The target is a DUF6894 domain-containing protein from Methylobacterium.

Target sequence: MPAYRFTVTIDDHAPHEPVFRHLRDADQAFDEAGRLAREIWAASGDQRLMRAVVVVTDAEGEIVLEFPFTEAITGP

Starting nanobody (VHH), numbered sequentially along the chain: QLQLVESGGGLVQAGGSMRLSCAASGTVSRYAMGWHRQAPGKQRELVAKIFLITTDYDDSVKGRFTISRDNTKNTVYLQMNSLKVEDTAVYYCAAALISTREFAYWGQGTQVTVSS

This is the structural model for those sequences.
């Protein structure tokens, strides 16, 4: 299964260690990005997370998606 | 199988405005949603696309057209301002899977006719 790297960024800084997952495809990476953002939000409560984005890159280093925390905590 | 139904097309004078709607049978936020158009004798072309916070537009419509979505209504919109006769086409709503990056689900289209 392809590897994906999940990096949480706030104001162009990445204060957390990246998270690595082996997932079937980018559609699963979308779901994992949302799950990861909700998990971090629930654990922290840091209001700066309202400006945070989960940047997902593939094994080639290409950005697959950029998932805003606001999408995770206010979306379905 | 995501189902898409366009509405809001019709006849409008050049310089006018029109808003197209695309009602989806399911959640739209997980797709790249796009509006395409096809004028008679021309190839279908992507006009506007939205995915998460990212929007993208064909150069011919930048500044005049705005794509948006309402996730609670599973609806995507195309606001068209400063319409030109060249905008006359059948407009299609489409959805692309992230994994394939190809538009796989299509509406039946709605006619937009801009008269001078």
């Amino acid at each position: 299964m392809p590897a994906y790297r999940f990096t949480v960024t706030i104001d162009d800084h990445a204060p957390h260690e990246p998270v690595f997952r082996h997932l079937r495809d980018a559609d699963q990476a979308f779901d994992e990005a949302g799950r990861l953002a909700r998990e971090i939000w629930a654990a922290s409560g840091d209001q700066r997370l309202m400006r945070a984005v989960v940047v997902v890159t593939d094994a080639e280093g290409e950005i697959v998606l950029e998932f805003p925390f606001t999408e995770a905590i206010t979306g379905p | 199988q995501l189902q898409l139904v366009e509405s809001g097309g019709g006849l409008v004078q050049a310089g006018g405005s029109m808003r197209l709607s695309c009602a989806a049978s399911g959640t739209v936020s997980r797709y790249a949603m796009g509006w395409h158009r096809q004028a008679p004798g021309k190839q279908r072309e992507l006009v506007a696309k939205i995915f998460l916070i990212t929007t993208d537009y064909d150069d011919s419509v930048k500044g005049r057209f705005t794509i948006s979505r309402d996730n609670t209504k599973n609806t995507v919109y195309l606001q068209m301002n400063s319409l030109k006769v060249e905008d006359t086409a059948v407009y299609y709503c489409a959805a692309a899977l992230i994994s394939t990056r190809e538009f796989a689900y299509w509406g039946q289209g709605t006619q937009v006719t801009v008269s001078s």

Every structure and effect described here comes from computational prediction, not from measurement.

Q: True or false: would S99G, in the binder's CDR3, boost predicted affinity for the target?

A: False; predicted affinity goes down. Glycine removes the hydroxyl of Ser99 and gives the backbone more freedom, which may loosen the loop. Neither version can be placed reliably on the target, so no particular contact can be blamed. The starting design is kept.

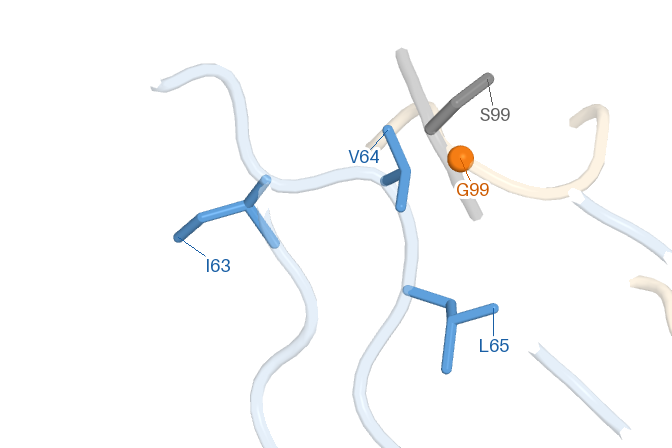
S99G with the old binder laid onto the new pose, showing the old side chain in gray, the new residue in orange and target Ile63, Val64 and Leu65 in blue. Here and below, any dashes link polar atoms that lie close in one sampled model; the text goes by what most predictions agree on, which may be fewer bonds.

Q: Would L97E, also in CDR3, be a step backward for this binder?

A: No, the prediction is more like standing still. A hydrophobic leucine becomes a negatively charged glutamate, yet the binding mode is uncertain both before and after. With nothing gained, Leu97 stays.

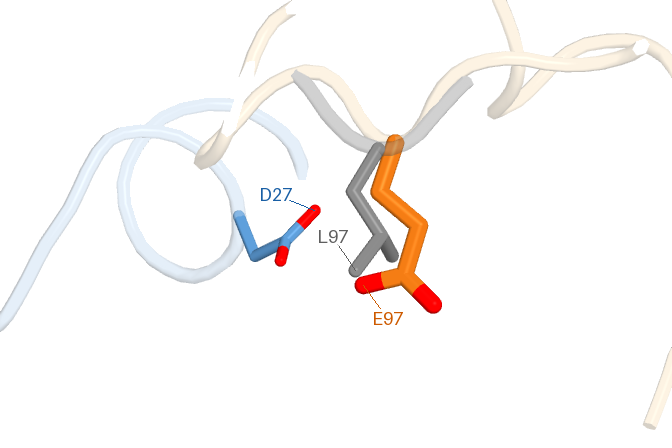
L97E, shown with target Asp27.

Q: How is the CDR3 variant I98Y expected to bind compared with the best design so far?

A: It is expected to bind more weakly. Tyrosine puts a large aromatic ring and a hydroxyl where a compact, branched hydrocarbon was. The bulk may be hard to accommodate, but without a dependable pose for either design that is only a guess. The mutation is dropped.

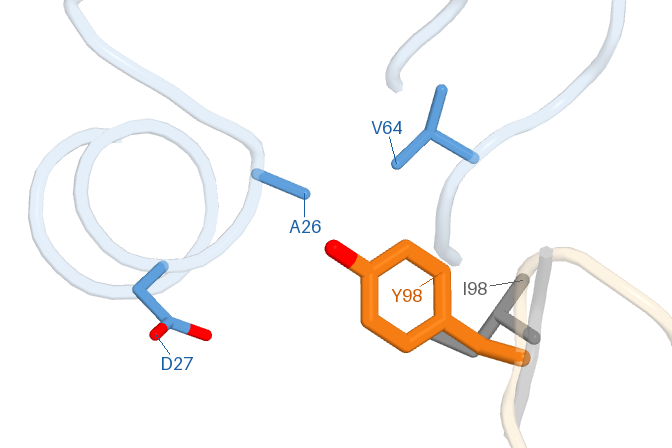
I98Y with the old binder laid onto the new pose, shown with target Ala26, Asp27 and Val64.

Q: Is R30T, in CDR1, predicted to be affinity-enhancing, affinity-reducing or neutral?

A: Affinity-reducing, by prediction. Threonine has neither the reach nor the positive charge of arginine, and either loss could matter. Both complexes are too uncertain to tell which. The binder keeps Arg30.

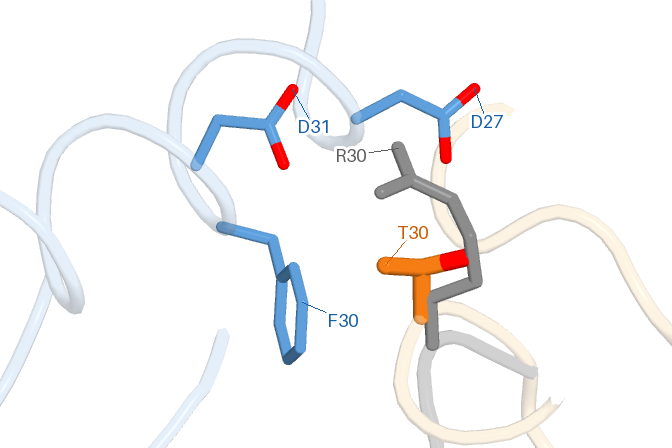
R30T, shown with target Asp27, Phe30 and Asp31.

Q: Does S99Y raise, lower or preserve modelled binding to the target?

A: It lowers modelled binding. Tyrosine retains a hydroxyl but carries it much farther from the CDR3 backbone. Again there are no trustworthy contacts to compare, although losses with both glycine and tyrosine suggest that position 99 suits a small polar side chain. Ser99 stays.

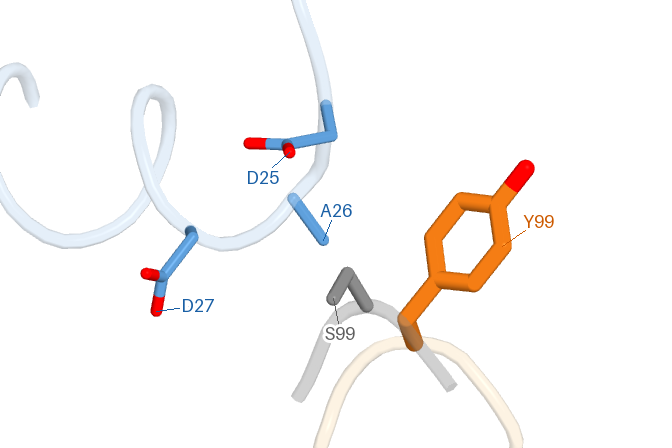
S99Y, shown with target Asp25, Ala26 and Asp27.

Q: Hypothetically, would L97R in CDR3 make this binder worse at binding the target or better?

A: Better, according to the prediction. With Leu97 the binder has no settled position; with Arg97 it has one, and the new side chain just grazes target Asp27. A positive charge near that acidic residue may help orient the loop, though no salt bridge is seen. L97R is carried forward in the best design so far.

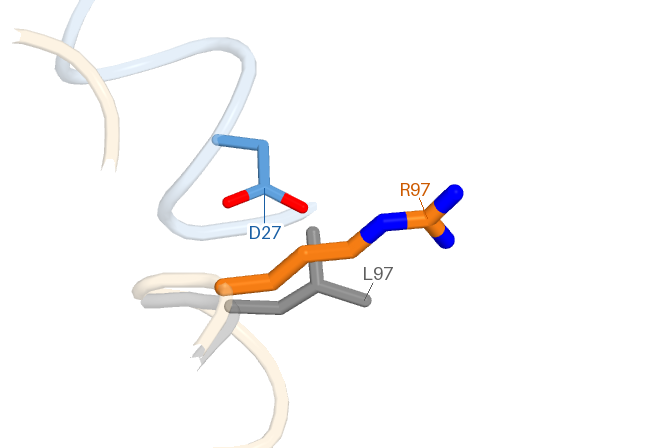
L97R, shown with target Asp27.

Q: True or false: would adding F51L, in CDR2, boost the binder's predicted affinity?

A: False; predicted affinity falls. Binder Phe51 rests against target Phe30, pairing two aromatic side chains, and with leucine the pose becomes uncertain. In this design, the smaller residue may give up a contact that helps hold the binder in place. The mutation is not kept at this step.

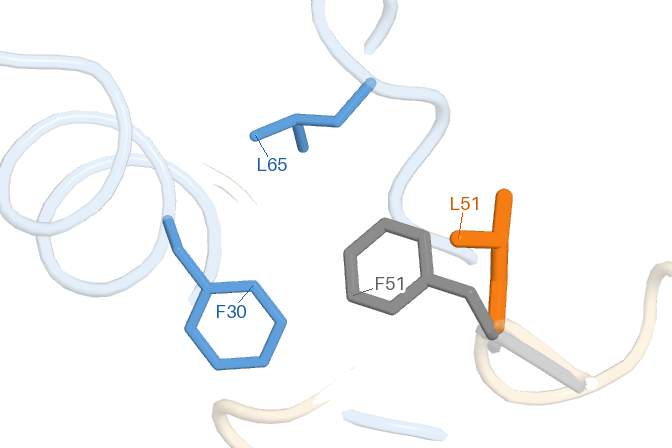
F51L with the variant laid onto the earlier design's pose, shown with target Phe30 and Leu65.

Q: Would R30W, in CDR1, be a step backward?

A: Yes, predicted binding worsens sharply. Binder Arg30 does two jobs: it lies against target Phe30, and its charged tip forms a salt bridge with target Asp31. Tryptophan offers plenty of packing surface but no charge, and the variant has no reliable pose. The missing salt bridge and the wide, rigid ring could both contribute. Arg30 is retained.

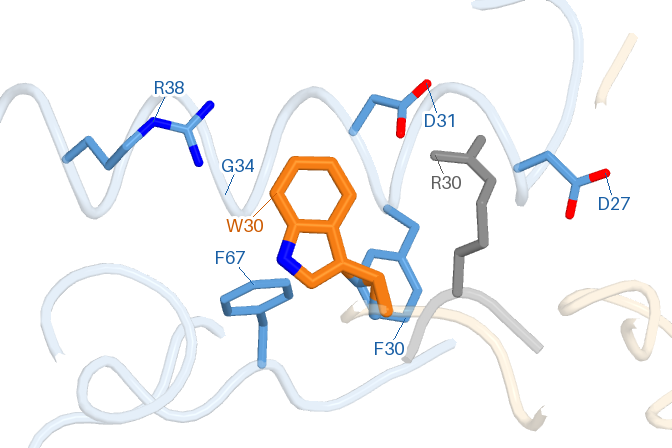
R30W, shown with target Asp27, Phe30, Asp31, Gly34, Arg38 and Phe67.

Q: How does the CDR2 variant L52Y compare with the best design so far in predicted binding?

A: It is predicted to bind far more weakly. Binder Leu52 nestles among target Phe30, Phe67, Pro68 and Glu71, a largely hydrophobic patch that suits a branched aliphatic side chain. With tyrosine, the binder no longer docks convincingly. The ring may be too large for the space, or its hydroxyl awkward to bury. Leu52 stays.

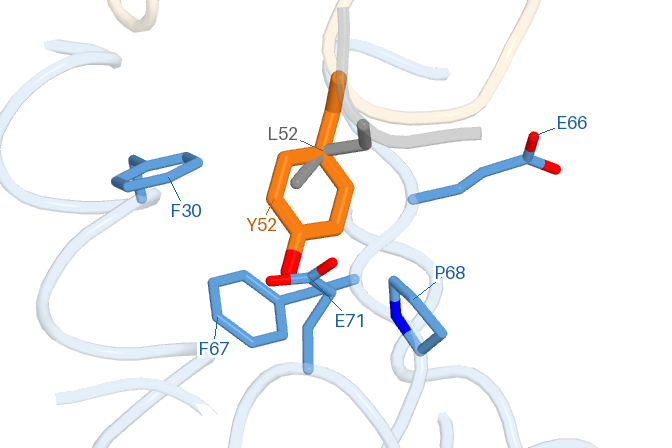
L52Y, shown with target Phe30, Glu66, Phe67, Pro68 and Glu71.

Q: Would you classify the predicted effect of A32V, in CDR1, as affinity-enhancing, affinity-reducing or neutral?

A: Strongly affinity-enhancing in the prediction. Neither Ala32 nor Val32 keeps up any contact with the target, so the contacts do not explain the gain. One possibility is that valine's extra bulk fills space within the nanobody and steadies its binding loops. A32V is kept, making A32V/L97R the best design so far.

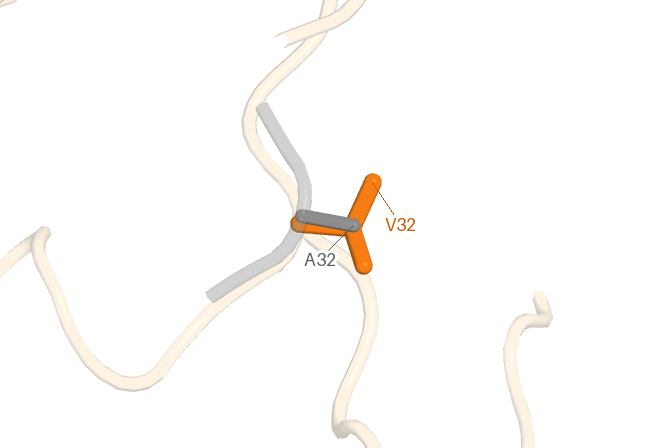
A32V, with no target residue close enough to be drawn.

Q: On the A32V/L97R design, does I98Y raise, lower or preserve computed binding?

A: It lowers computed binding by a wide margin. In CDR3, Ile98 fits against target Ala26 and Phe30 while its backbone forms a hydrogen bond to target Asp27. Tyrosine leaves the complex without a well-defined arrangement. A larger side chain plausibly pushes the loop away, disturbing the packing and the hydrogen bond together. This agrees with its loss on the starting design, and Ile98 stays.

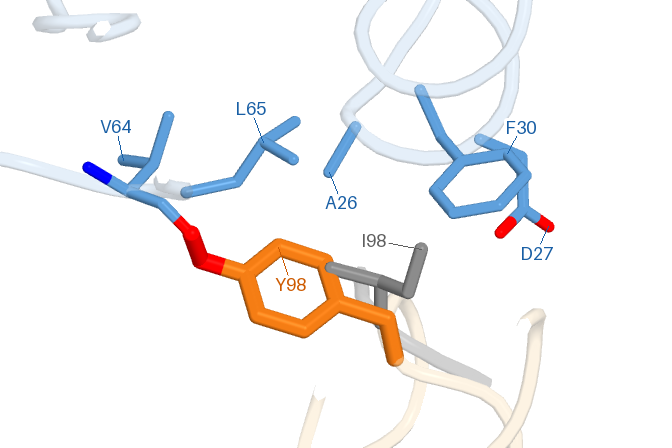
I98Y, shown with target Ala26, Asp27, Phe30, Val64 and Leu65.

Q: Suppose CDR2 receives L52F. Would the binder be worse or better at binding the target?

A: Much worse, as modelled. The contacts of Leu52 with target Phe30, Phe67, Pro68 and Glu71 give way to an uncertain pose. Phenylalanine lacks tyrosine's hydroxyl and still fares badly, so the likelier problem for both is the size and flat shape of the ring. An aromatic patch on a target does not always welcome another aromatic residue. Leu52 is kept.

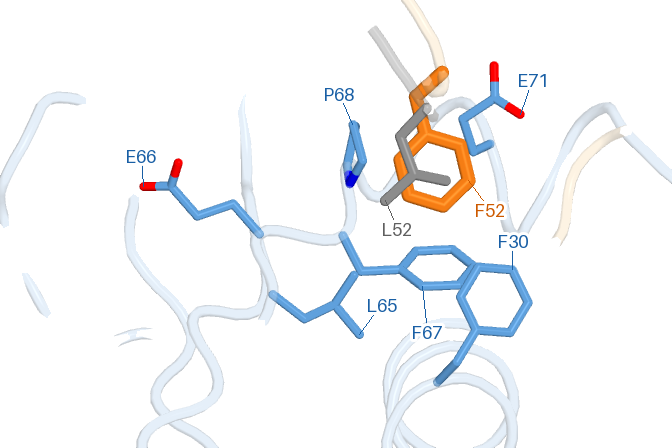
L52F, shown with target Phe30, Leu65, Glu66, Phe67, Pro68 and Glu71.

Q: True or false: with Val32 in place, would the CDR3 reversion R97L boost predicted affinity?

A: False; predicted affinity drops. Leu97 packs against target Asp27, which Arg97 only brushes, but a hydrocarbon offers a carboxylate no favorable charge. Since glutamate did about as well as leucine on the starting design, the benefit seems to come with arginine, perhaps through electrostatic attraction that needs no close contact. Arg97 stays.

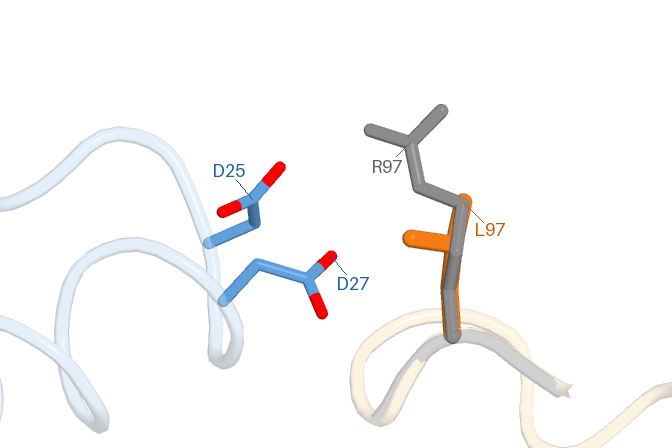
R97L, shown with target Asp25 and Asp27.

Q: Would A104D, in CDR3, set this binder back?

A: No, predicted binding stays about where it is. Neither alanine nor aspartate engages the target consistently, which may be why the added charge is tolerated. The mutation brings no clear benefit and is left out.

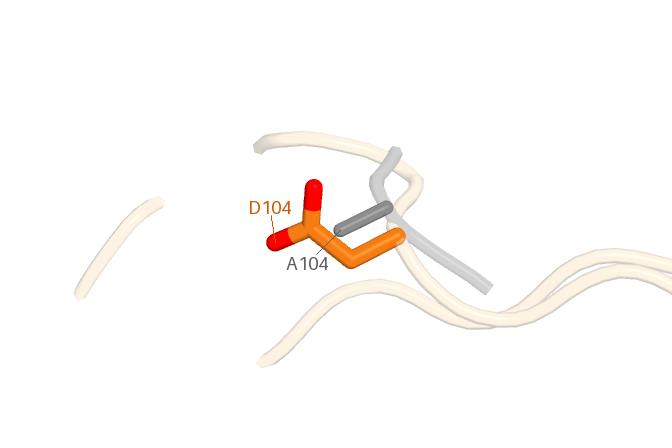
A104D, with no target residue near enough to be drawn.

Q: When F51L is made in CDR2 of the A32V/L97R design, how is the variant expected to bind compared with that design?

A: It is expected to bind far more tightly. Phe51 leans on target Phe30, whereas Leu51 only skims target Val64 and Leu65. The gains appear elsewhere: binder Ser29 forms a hydrogen bond to target Glu71, and binder Ile53 now packs against target Val53 and Glu66. The smaller side chain may let the neighboring residues settle closer to the target.

The same mutation was unfavorable when the binder had Ala32, the only difference between the two backgrounds. Its effect therefore depends on position 32, perhaps because valine supplies internal support that the larger Phe51 otherwise provides. F51L is carried forward.

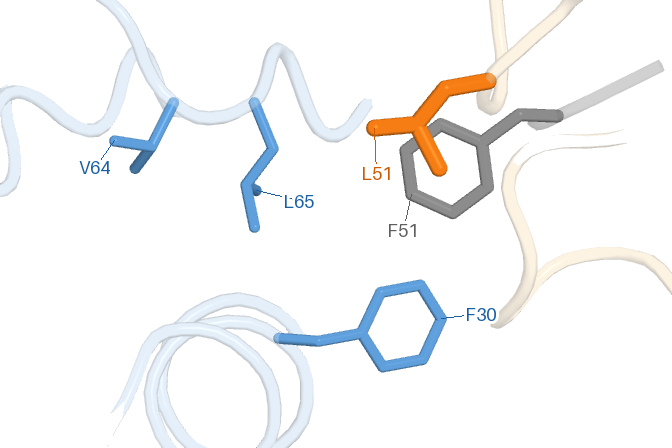
F51L, shown with target Phe30, Val64 and Leu65.

Q: In the prediction, is the CDR3 mutation S99R affinity-enhancing, affinity-reducing or neutral?

A: It is predicted to be affinity-reducing. Both residues pack against target Asp25 and make a backbone hydrogen bond to target Asp27. Arginine replaces serine's additional hydrogen bond to Asp27 with a salt bridge, so the contacts alone do not account for the loss. Holding a long, flexible side chain still may cost more than the charge pair returns. Taken with the glycine and tyrosine results, this suggests that a hydroxyl close to the backbone fits best. Ser99 stays.

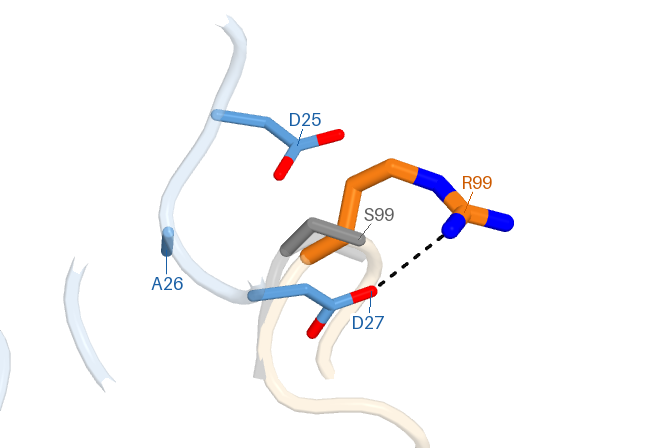
S99R, shown with target Asp25, Ala26 and Asp27.

Q: Does R30L, in CDR1, raise, lower or preserve predicted binding?

A: It lowers predicted binding greatly. Leucine still lies against target Phe30, but the salt bridge to target Asp31 is gone, as is the hydrogen bond from binder Ser29 to target Glu71. Packing alone appears insufficient here. Threonine, tryptophan and leucine differ widely in shape, yet all lack a positive charge and all fare worse, which points to the salt bridge as important. Arg30 is kept.

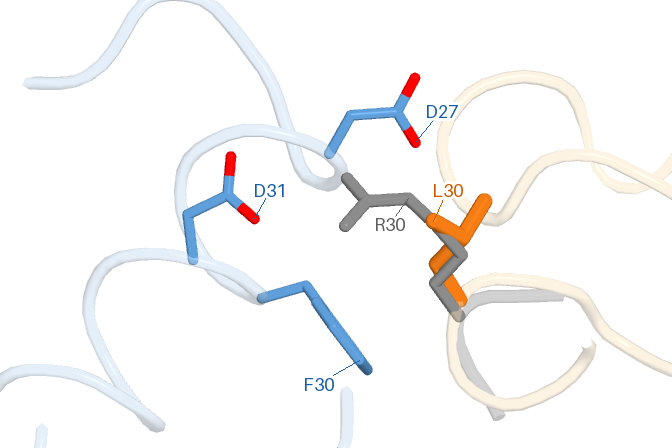
R30L, shown with target Asp27, Phe30 and Asp31.

The best design overall is A32V/F51L/L97R. It is predicted to bind far better than the starting nanobody, and its interface is modelled with confidence.

Final sequence: QLQLVESGGGLVQAGGSMRLSCAASGTVSRYVMGWHRQAPGKQRELVAKILLITTDYDDSVKGRFTISRDNTKNTVYLQMNSLKVEDTAVYYCAAARISTREFAYWGQGTQVTVSS

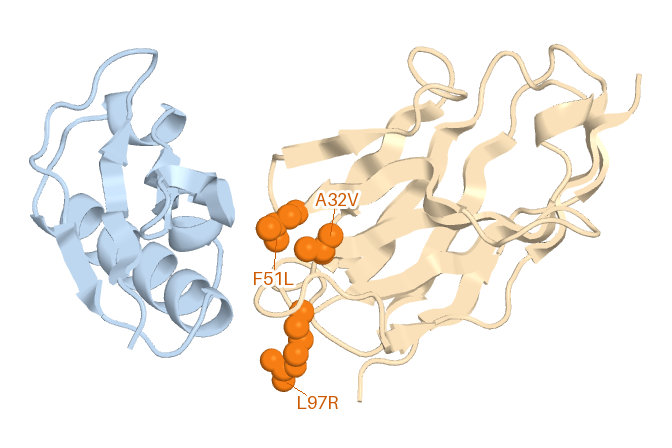
The whole final complex, with the target in pale blue, the binder in pale orange and the side chains that differ from the start as orange spheres.

For this target, the predictions favor a binder that surrounds target Phe30 with non-aromatic side chains. Binder Arg30, Leu52 and Ile98 all pack against that ring. Position 30 does best with a long, positively charged residue that also reaches target Asp31. Positions 52 and 98 favor medium-sized branched hydrocarbons, with Leu52 extending to target Phe67, Pro68 and Glu71, and Ile98 to target Ala26 and Leu65.

Near target Asp25 and Asp27, the predictions favor a small hydrogen-bonding serine at binder position 99 and an arginine at 97, with the backbone of residues 98 and 99 bonded to Asp27. Other modelled contacts involve positions that no step varies. Binder Ser29, together with framework Arg69 and Asn71, makes polar contacts with target Glu71. Binder Ile53 covers target Val53, Glu66 and Pro68, while binder Thr54 and Arg101 form hydrogen bonds to target Glu66 and the backbone of target Val64, respectively.

Behind these contacts, the predictions favor binder Val32 paired with Leu51, although neither has much direct contact with the target. They weigh against aromatic rings at binder positions 52 and 98, uncharged replacements for Arg30, leucine at 97, glycine or long side chains at 99, and Leu51 while position 32 is still alanine.